The target is a MIP18 family-like domain-containing protein from Rhodothermales.

Target sequence: MTTGQEVDDLSPLEEQIKAVMRSIYDPEIPVPIWDLGLIYGWTIQGAGEDQGSDVTVQMTLTAPNCPAAETLPVEVEQGVNALEGVRHVVIDLVFIPTYSMEMMSDEARLTLGFM

Starting minibinder: SPRPGESEEEYKERAYRIFFKLQAGQAYAYLKFLIKKKGLTKDDKAPIERIIDEIVELHAPNFEDFVKEFGFPPETVDKMKRDLKEYLRREARQ

Structure prediction before any mutation:
Amino acid sequence: MTTGQEVDDLSPLEEQIKAVMRSIYDPEIPVPIWDLGLIYGWTIQGAGEDQGSDVTVQMTLTAPNCPAAETLPVEVEQGVNALEGVRHVVIDLVFIPTYSMEMMSDEARLTLGFM
Amino acid sequence: SPRPGESEEEYKERAYRIFFKLQAGQAYAYLKFLIKKKGLTKDDKAPIERIIDEIVELHAPNFEDFVKEFGFPPETVDKMKRDLKEYLRREARQ
């Protein structure tokens, strides 16, 4: 399992996955879902060299009852599925551990005025 | 840290509002997920109430950490738990 916190050891595919996460914004909080800490991690089951990879993304939601909250997993799935070398994507929606302020990046904290 | 021109009390209020919104948002998303997963409807009041209580307790450690970090009175934790519970009850009726 690769957490979003270990930037320096990412493979080229994982860098692309992170870029997808940074391109998707929470509908109510104007920061990328990556910086908000909604992505708990992912696993990649490497098919052999040319066969593509299966990616499972573990993520949570913090937007209340609105259609936009339900679109975030779809946006992540579609964005990761579009990457070269990705064969199949599964979104595993999780709610434990509960969201905490420590999950926000420094950039998100600054944007939201916590720093 | 407070923004320029922001009092310490204004900063704490802003932090509280943002923090609570994030907690309540995830809590409600989880409530919806569990209601759907268990096949419950609005008429299943007791099971939904039990789920709400469990979710509130899951979030309580984060309330404790926040209160301590931002210097709120310790009793604020109980207020946040009550507020979250009431929020979830209100949203579950929709």

Every structure and binding outcome here is computed, and none has been measured.

## Step 1: Positions 26 and 30

In the binder's first helix, Gln26 hydrogen-bonds to target Tyr40, Thr60 and the Tyr99 backbone, while Tyr30 rests on target Phe95. Does Gln26→Asn/Tyr30→Phe leave binding unchanged?

Result: No, predicted binding rises sharply, and this becomes the current lead. Asn26 keeps the Thr60 and Tyr99 bonds and trades Tyr40 for the target's Leu61 backbone. Phe30 covers target Phe95 and Ile96. The shorter amide may fit better, though either edit could be responsible.

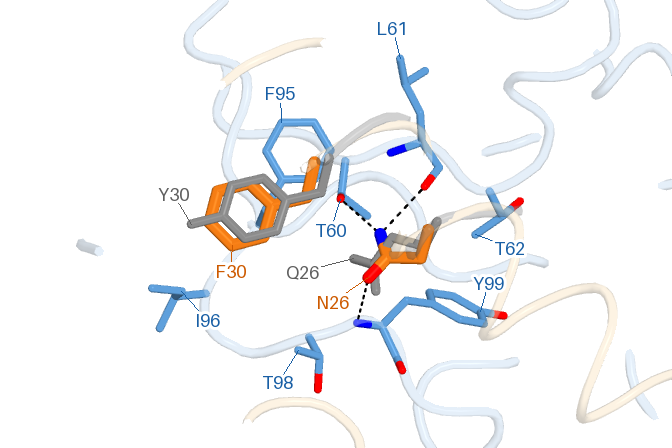
Gln26→Asn/Tyr30→Phe, with old side chains gray, new ones orange and target residues blue, including Thr60, Leu61, Phe95 and Tyr99. Each close-up shows one of several predicted models, with close polar atoms joined by dashes; the description keeps to bonds found in a majority of the models.

## Step 2: Threonine at 26

Binder Asn26 links target Thr60 with the Leu61 and Tyr99 backbones. Does Asn26→Thr compromise recognition of the target?

Result: Yes, predicted recognition is badly compromised. Thr26 bonds to Thr60 and touches target Phe95, but both backbone bonds disappear. A short hydroxyl side chain probably cannot bridge the same partners as an amide.

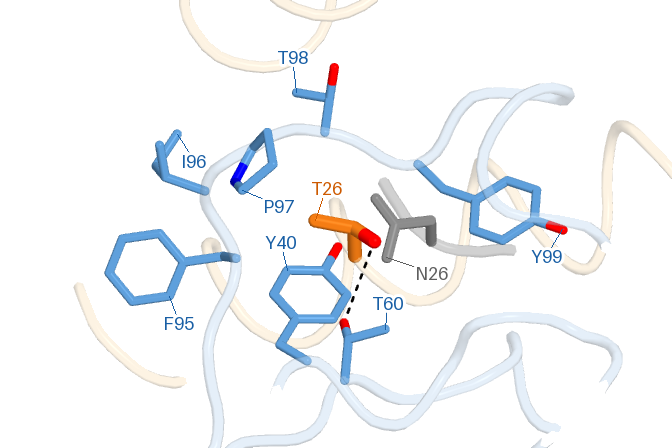
Asn26→Thr beside target Thr60, Phe95 and Tyr99.

## Step 3: Two asparagines

Like Asn26, Asn62 in the binder's second helix bonds to the target's Tyr99 backbone, and it also bonds to target Thr98. Does Asn26→Ile/Asn62→Asp hurt binding?

Result: Yes, predicted binding suffers greatly. No reliable bound structure emerges, so the new contacts are unknown. Neither replacement side chain normally donates a hydrogen bond, which may be the problem.

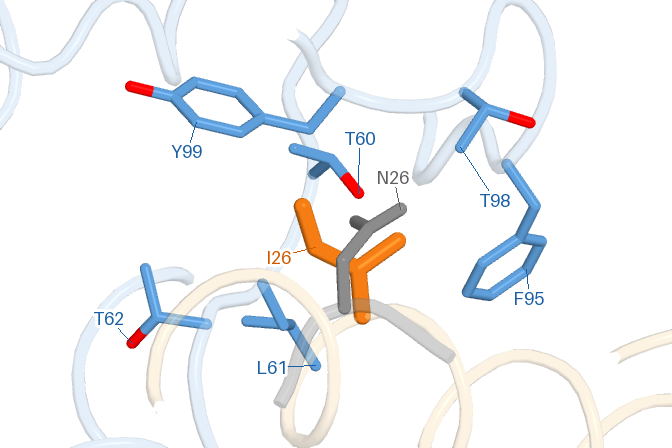
Asn26→Ile with target Thr60, Leu61 and Tyr99.

## Step 4: Glutamate at 26

Consider Asn26→Glu, which replaces the binder's neutral amide beside target Thr60 and Leu61 with a longer acid. Does it raise, lower or preserve binding?

Result: It lowers predicted binding steeply. Glu26 retains bonds to target Thr60 and Tyr99 but only presses against Leu61. Losing that backbone bond and tucking a charge into the interface are both plausible costs.

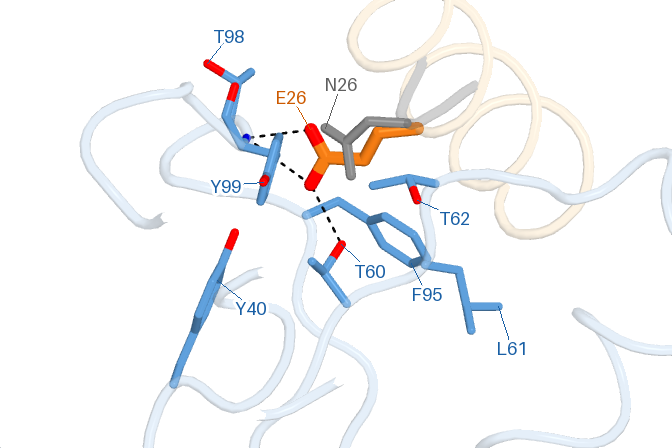
Asn26→Glu among target Thr60, Leu61, Thr62 and Tyr99.

## Step 5: Positions 3 and 58

Arg3, in a binder loop, grazes target Thr111, Leu112 and Gly113. Leu58, in the second helix, brushes target Thr98. What is the expected affinity change for Arg3→Ser/Leu58→Ile?

Result: A decrease. Ser3 makes no lasting contact, Ile58 still only brushes Thr98, and binder Ser1 loses a bond to the target's Met115 backbone. Packing is gained elsewhere, so the contacts offer no clear explanation.

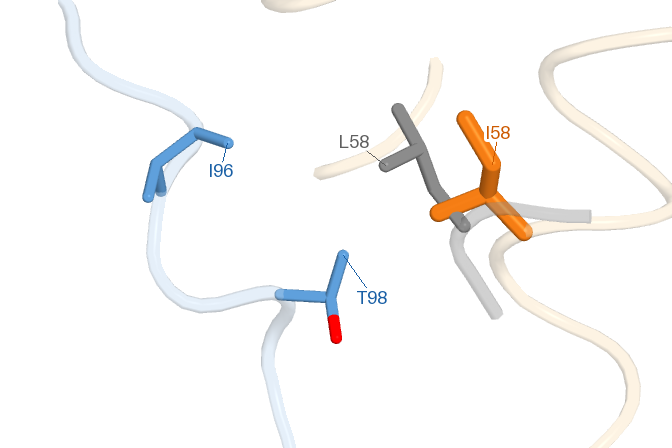
Leu58→Ile near target Ile96 and Thr98.

## Step 6: Positions 21 and 30

On the first helix, Lys21 forms a salt bridge with target Glu28, and Phe30 lies against target Phe95 and Ile96. Does Lys21→Val/Phe30→Val leave binding unchanged?

Result: No, predicted binding drops sharply. Val21 merely skims target Thr62, and Val30 reaches Phe95 alone. The missing charge pair, the reduced nonpolar coverage or both could account for the drop.

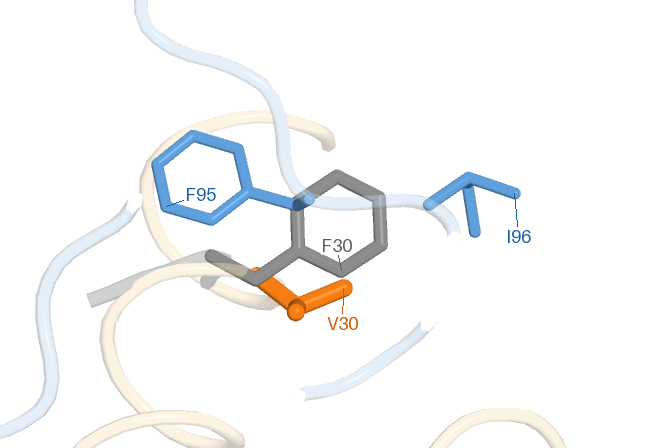
Phe30→Val against target Phe95 and Ile96.

## Step 7: Positions 25 and 59

First-helix Gly25 lightly touches target Leu61, Thr62 and Pro64, while second-helix His59 leans on target Thr98. Does Gly25→His/His59→Gln compromise recognition?

Result: Yes, modelled recognition is poorer. His25 adds packing and bonds to target Glu28 and the Thr62 backbone, while Gln59 hardly reaches Thr98. The added contacts may not repay crowding at 25 or looser packing at 59.

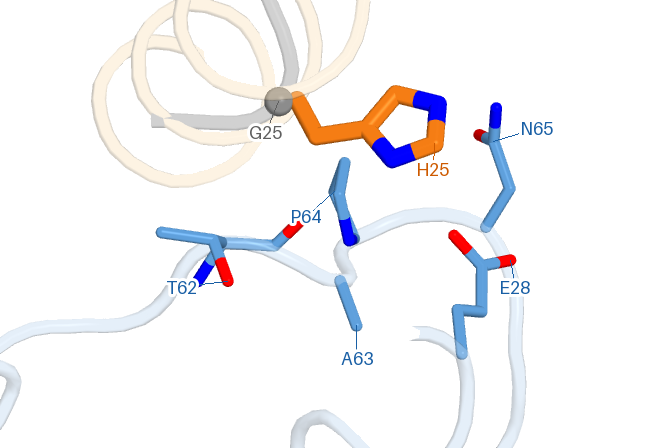
Gly25→His beside target Glu28, Thr62 and Pro64.

## Step 8: Positions 15 and 30

In the first helix, Ala15 touches target Phe114, and Phe30 covers target Phe95 and Ile96. Consider Ala15→Ile/Phe30→Tyr. Does it raise, lower or preserve binding?

Result: It raises predicted binding, and both edits enter the current lead. Each position keeps its partners, while backbone bonds from binder Ser1 shift from target Phe114 to Gly113 and Met115. Isoleucine may fill the space beside Phe114 better, but its effect cannot be separated from the restored tyrosine's.

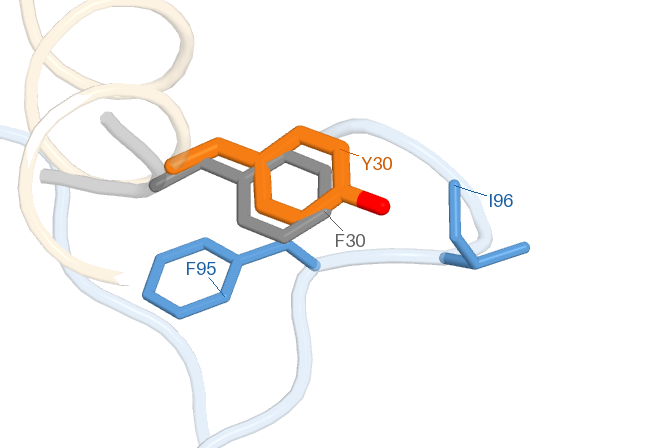
Phe30→Tyr against target Phe95 and Ile96.

## Step 9: Two salt bridges

First-helix Lys32 pairs with target Glu70 and bonds to the target's Pro64 backbone. Second-helix Glu69 pairs with target Arg109. Does Lys32→Ser/Glu69→Trp hurt binding?

Result: No, the prediction is essentially neutral, and the current lead stays. Neither new residue holds a target contact. The salt bridges may be worth little because water competes for their charges.

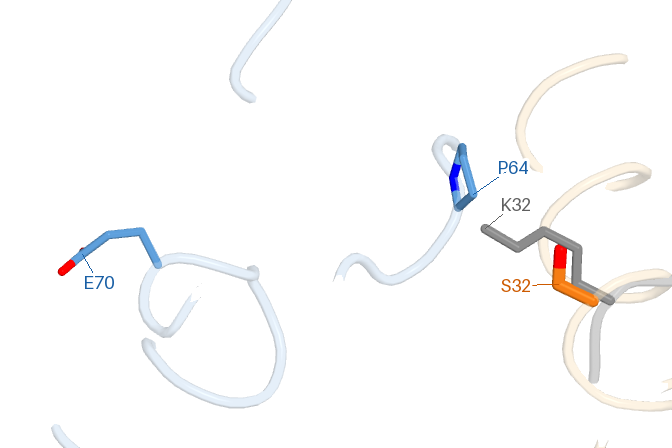
Lys32→Ser with target Pro64 and Glu70.

## Step 10: Leucine at 14

Arg14, early in the binder's first helix, hydrogen-bonds to the backbone of target Leu112. What is the expected affinity change for Arg14→Leu?

Result: A large decrease. Leu14 has no stable partner on the target, and binder Ser1, Lys32 and Leu58 each lose a contact. Such scattered losses suggest that the binder sits differently, though they do not establish a cause.

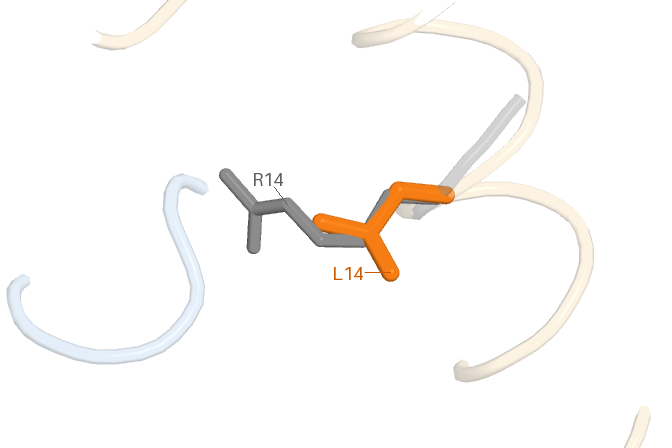
Arg14→Leu, with the old binder overlaid on the new pose and no target residue near enough to draw.

## Step 11: Positions 32 and 87

Binder Lys32 engages target Pro64 and Glu70, and Tyr87 in the third helix bonds to target Asn65. Does Lys32→Val/Tyr87→His leave binding unchanged?

Result: Yes, predicted binding is about the same, and neither edit is kept. Val32 only grazes Pro64, His87 makes no consistent contact, and binder Glu91 also loses its Asn65 bond. These polar contacts appear dispensable.

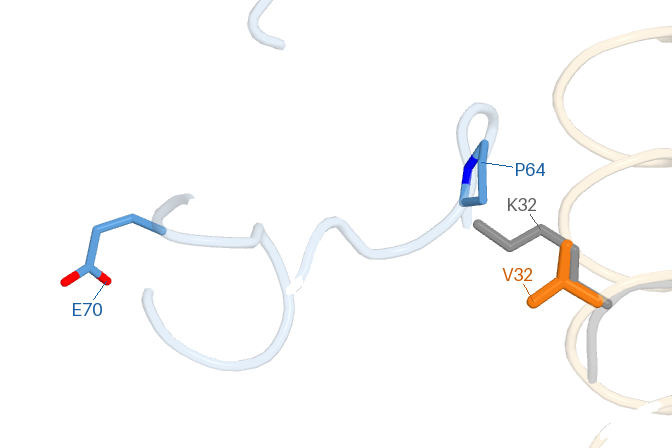
Lys32→Val near target Pro64 and Glu70.

## Step 12: Positions 25 and 70

Binder Gly25 sits close to target Thr62 and Pro64, while second-helix Phe70 nestles against target Met101 and Phe114. Does Gly25→Tyr/Phe70→Glu compromise recognition?

Result: Yes, predicted recognition is severely weakened. Tyr25 presses on Thr62 and Pro64, but binder Glu70 disengages and binder Ser1 loses its bonds to the target's tail. Bulk at 25 and a charge facing a nonpolar patch are both suspects.

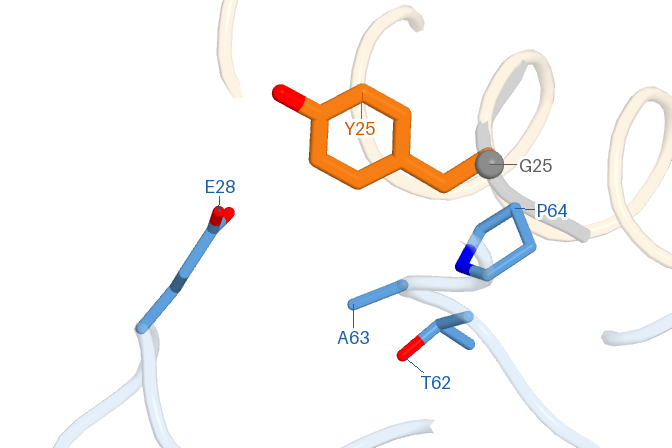
Gly25→Tyr beside target Glu28, Thr62 and Pro64.

## Step 13: Positions 15 and 26

Binder Ile15 rests on target Phe114, and Asn26 bonds to target Thr60, Leu61 and Tyr99. Would Ile15→Leu/Asn26→Leu hurt binding?

Result: Yes, computed binding suffers heavily. Leu15 still meets Phe114, whereas Leu26 lies on target Phe95 and Thr98 without hydrogen bonds. Given the other replacements of Asn26, that loss is the likelier cause, although it is not isolated here.

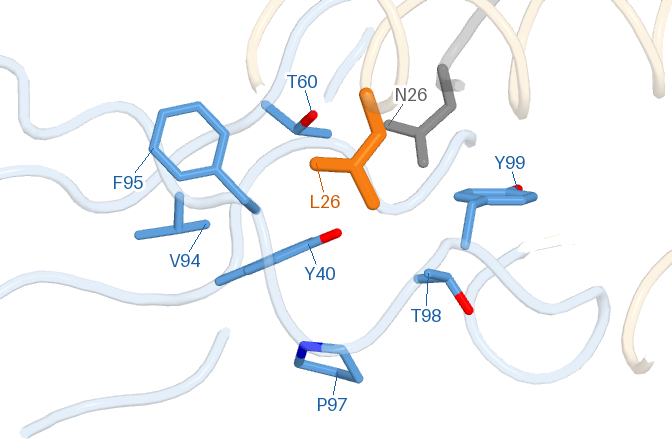
Asn26→Leu among target Thr60, Phe95, Thr98 and Tyr99.

## Step 14: Positions 32 and 91

Binder Lys32 contacts target Pro64 and Glu70, and third-helix Glu91 bonds to target Asn65. Consider Lys32→Asn/Glu91→Arg. Does it raise, lower or preserve binding?

Result: It roughly preserves predicted binding, so the current lead stands. Asn32 finds no regular partner, and Arg91 just skims Pro64 and Asn65. Once again, the Lys32 salt bridge seems optional.

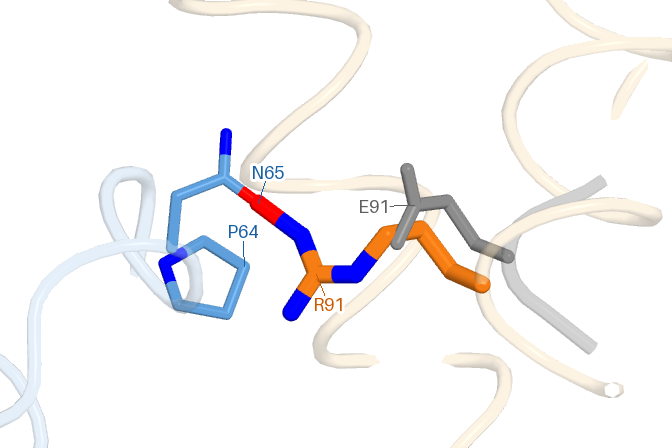
Glu91→Arg near target Pro64 and Asn65.

## Step 15: Valine at 70

The ring of binder Phe70 reaches from the second helix to target Met101 and Phe114. What is the expected affinity change for Phe70→Val?

Result: A decrease. Val70 holds neither contact, and binder Leu22, Ala29 and Tyr30 lose some packing too. Valine is nonpolar but probably too short to reach this patch.

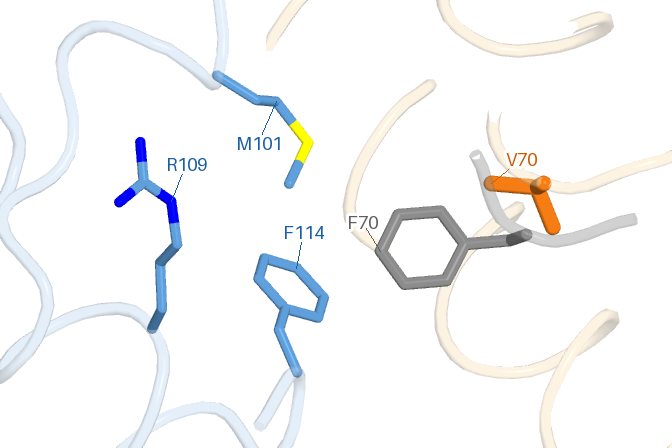
Phe70→Val with target Met101, Arg109 and Phe114.

## Step 16: Positions 15 and 23

Along the first helix, Ile15 touches target Phe114, and Gln23 bonds to the target's Tyr99 backbone. Does Ile15→Phe/Gln23→Leu leave binding unchanged?

Result: No, predicted binding falls a long way. Phe15 adds contact with target Met101, but Leu23 cannot make the Tyr99 bond, and binder Ser1 and Tyr11 lose bonds to the target's tail. The larger ring may displace that tail, and the missing amide may matter as well.

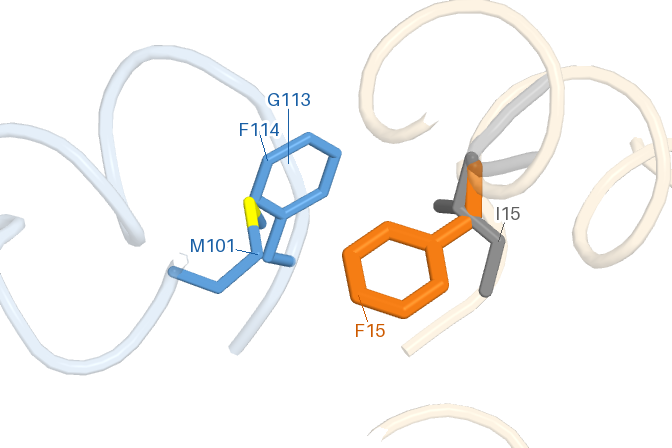
Ile15→Phe beside target Met101, Gly113 and Phe114.

## Step 17: Glycine at 28

Tyr28, in the binder's first helix, lies against target Pro64 and Asn65. Does Tyr28→Gly compromise recognition?

Result: No, predicted recognition improves, making this the current lead. Gly28 scarcely meets Pro64, but binder Asn26 gains packing against target Thr62, and binder Glu91 against Pro64. Binder Lys32 exchanges its earlier polar contacts for a bond to Asn65. Removing the ring may let this target loop settle more comfortably.

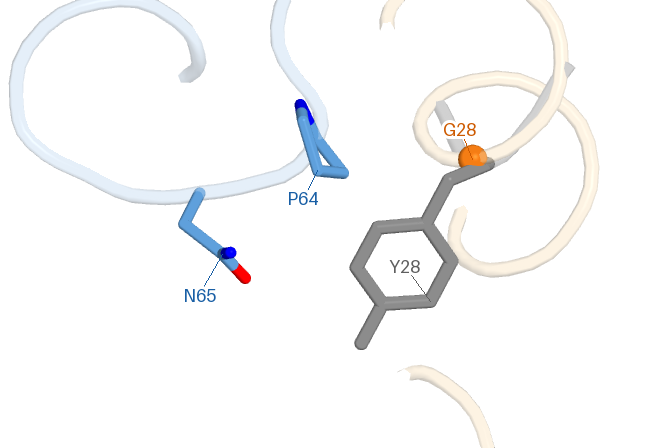
Tyr28→Gly next to target Pro64 and Asn65.

## Step 18: Glutamate at 14

Binder Arg14 still bonds to the target's Leu112 backbone. Does reversing its charge with Arg14→Glu hurt binding?

Result: No, it is essentially neutral in the prediction, and the edit is not kept. Glu14 has no persistent target contact, so the Leu112 bond looks unnecessary here. Leucine lost the same bond in an earlier lead and fared much worse, a difference the contacts do not clearly explain.

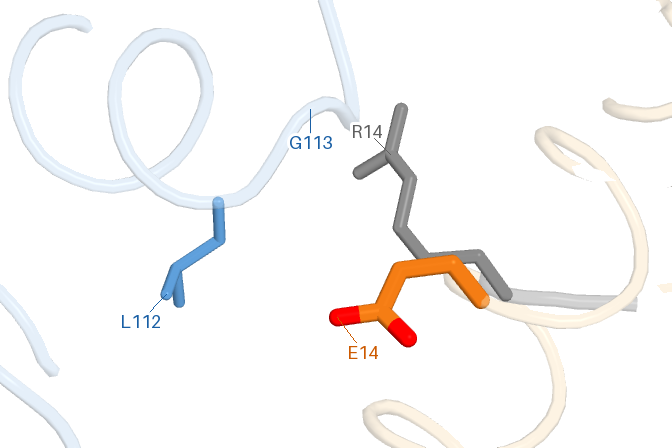
Arg14→Glu near target Leu112 and Gly113.

## What this target wants

The best design comes from step 17 and is predicted to bind far better than the start. It carries Ala15→Ile/Gln26→Asn/Tyr28→Gly, with position 30 back at tyrosine.

Final sequence: SPRPGESEEEYKERIYRIFFKLQAGNAGAYLKFLIKKKGLTKDDKAPIERIIDEIVELHAPNFEDFVKEFGFPPETVDKMKRDLKEYLRREARQ

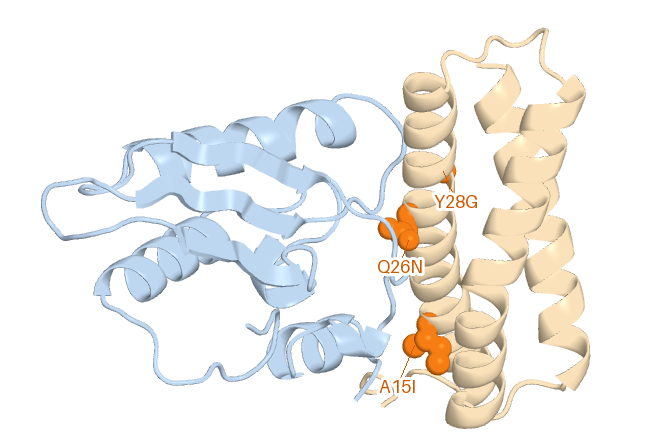
The whole final complex, with the target pale blue, the binder pale orange and side chains that differ from the start as orange spheres.

Above all, the predictions favor asparagine at binder position 26, bonding to target Thr60 and the Leu61 and Tyr99 backbones. Threonine and glutamate fare much worse there, as do paired edits containing isoleucine or leucine. The binder amides Gln23 and Asn62 also bond to the Tyr99 backbone and look worth keeping, though neither was changed alone.

Around this polar center, the predictions favor well-fitted nonpolar packing. That means an aromatic ring at binder position 30 for target Phe95 and Ile96, isoleucine at 15 for target Phe114, and phenylalanine at 70 for target Met101 and Phe114. Only the last is supported by a single edit.

Facing the target loop around Pro64, the predictions favor leaving room, with glycine at binder position 28 and, less certainly, at 25. Binder positions 32, 69, 87 and 91 tolerate the replacements tried, while 14 accepts glutamate in one lead and rejects leucine in another. For predicted affinity, the main things to avoid are removing the central amides, shrinking the aromatics at 30 and 70, and crowding that loop.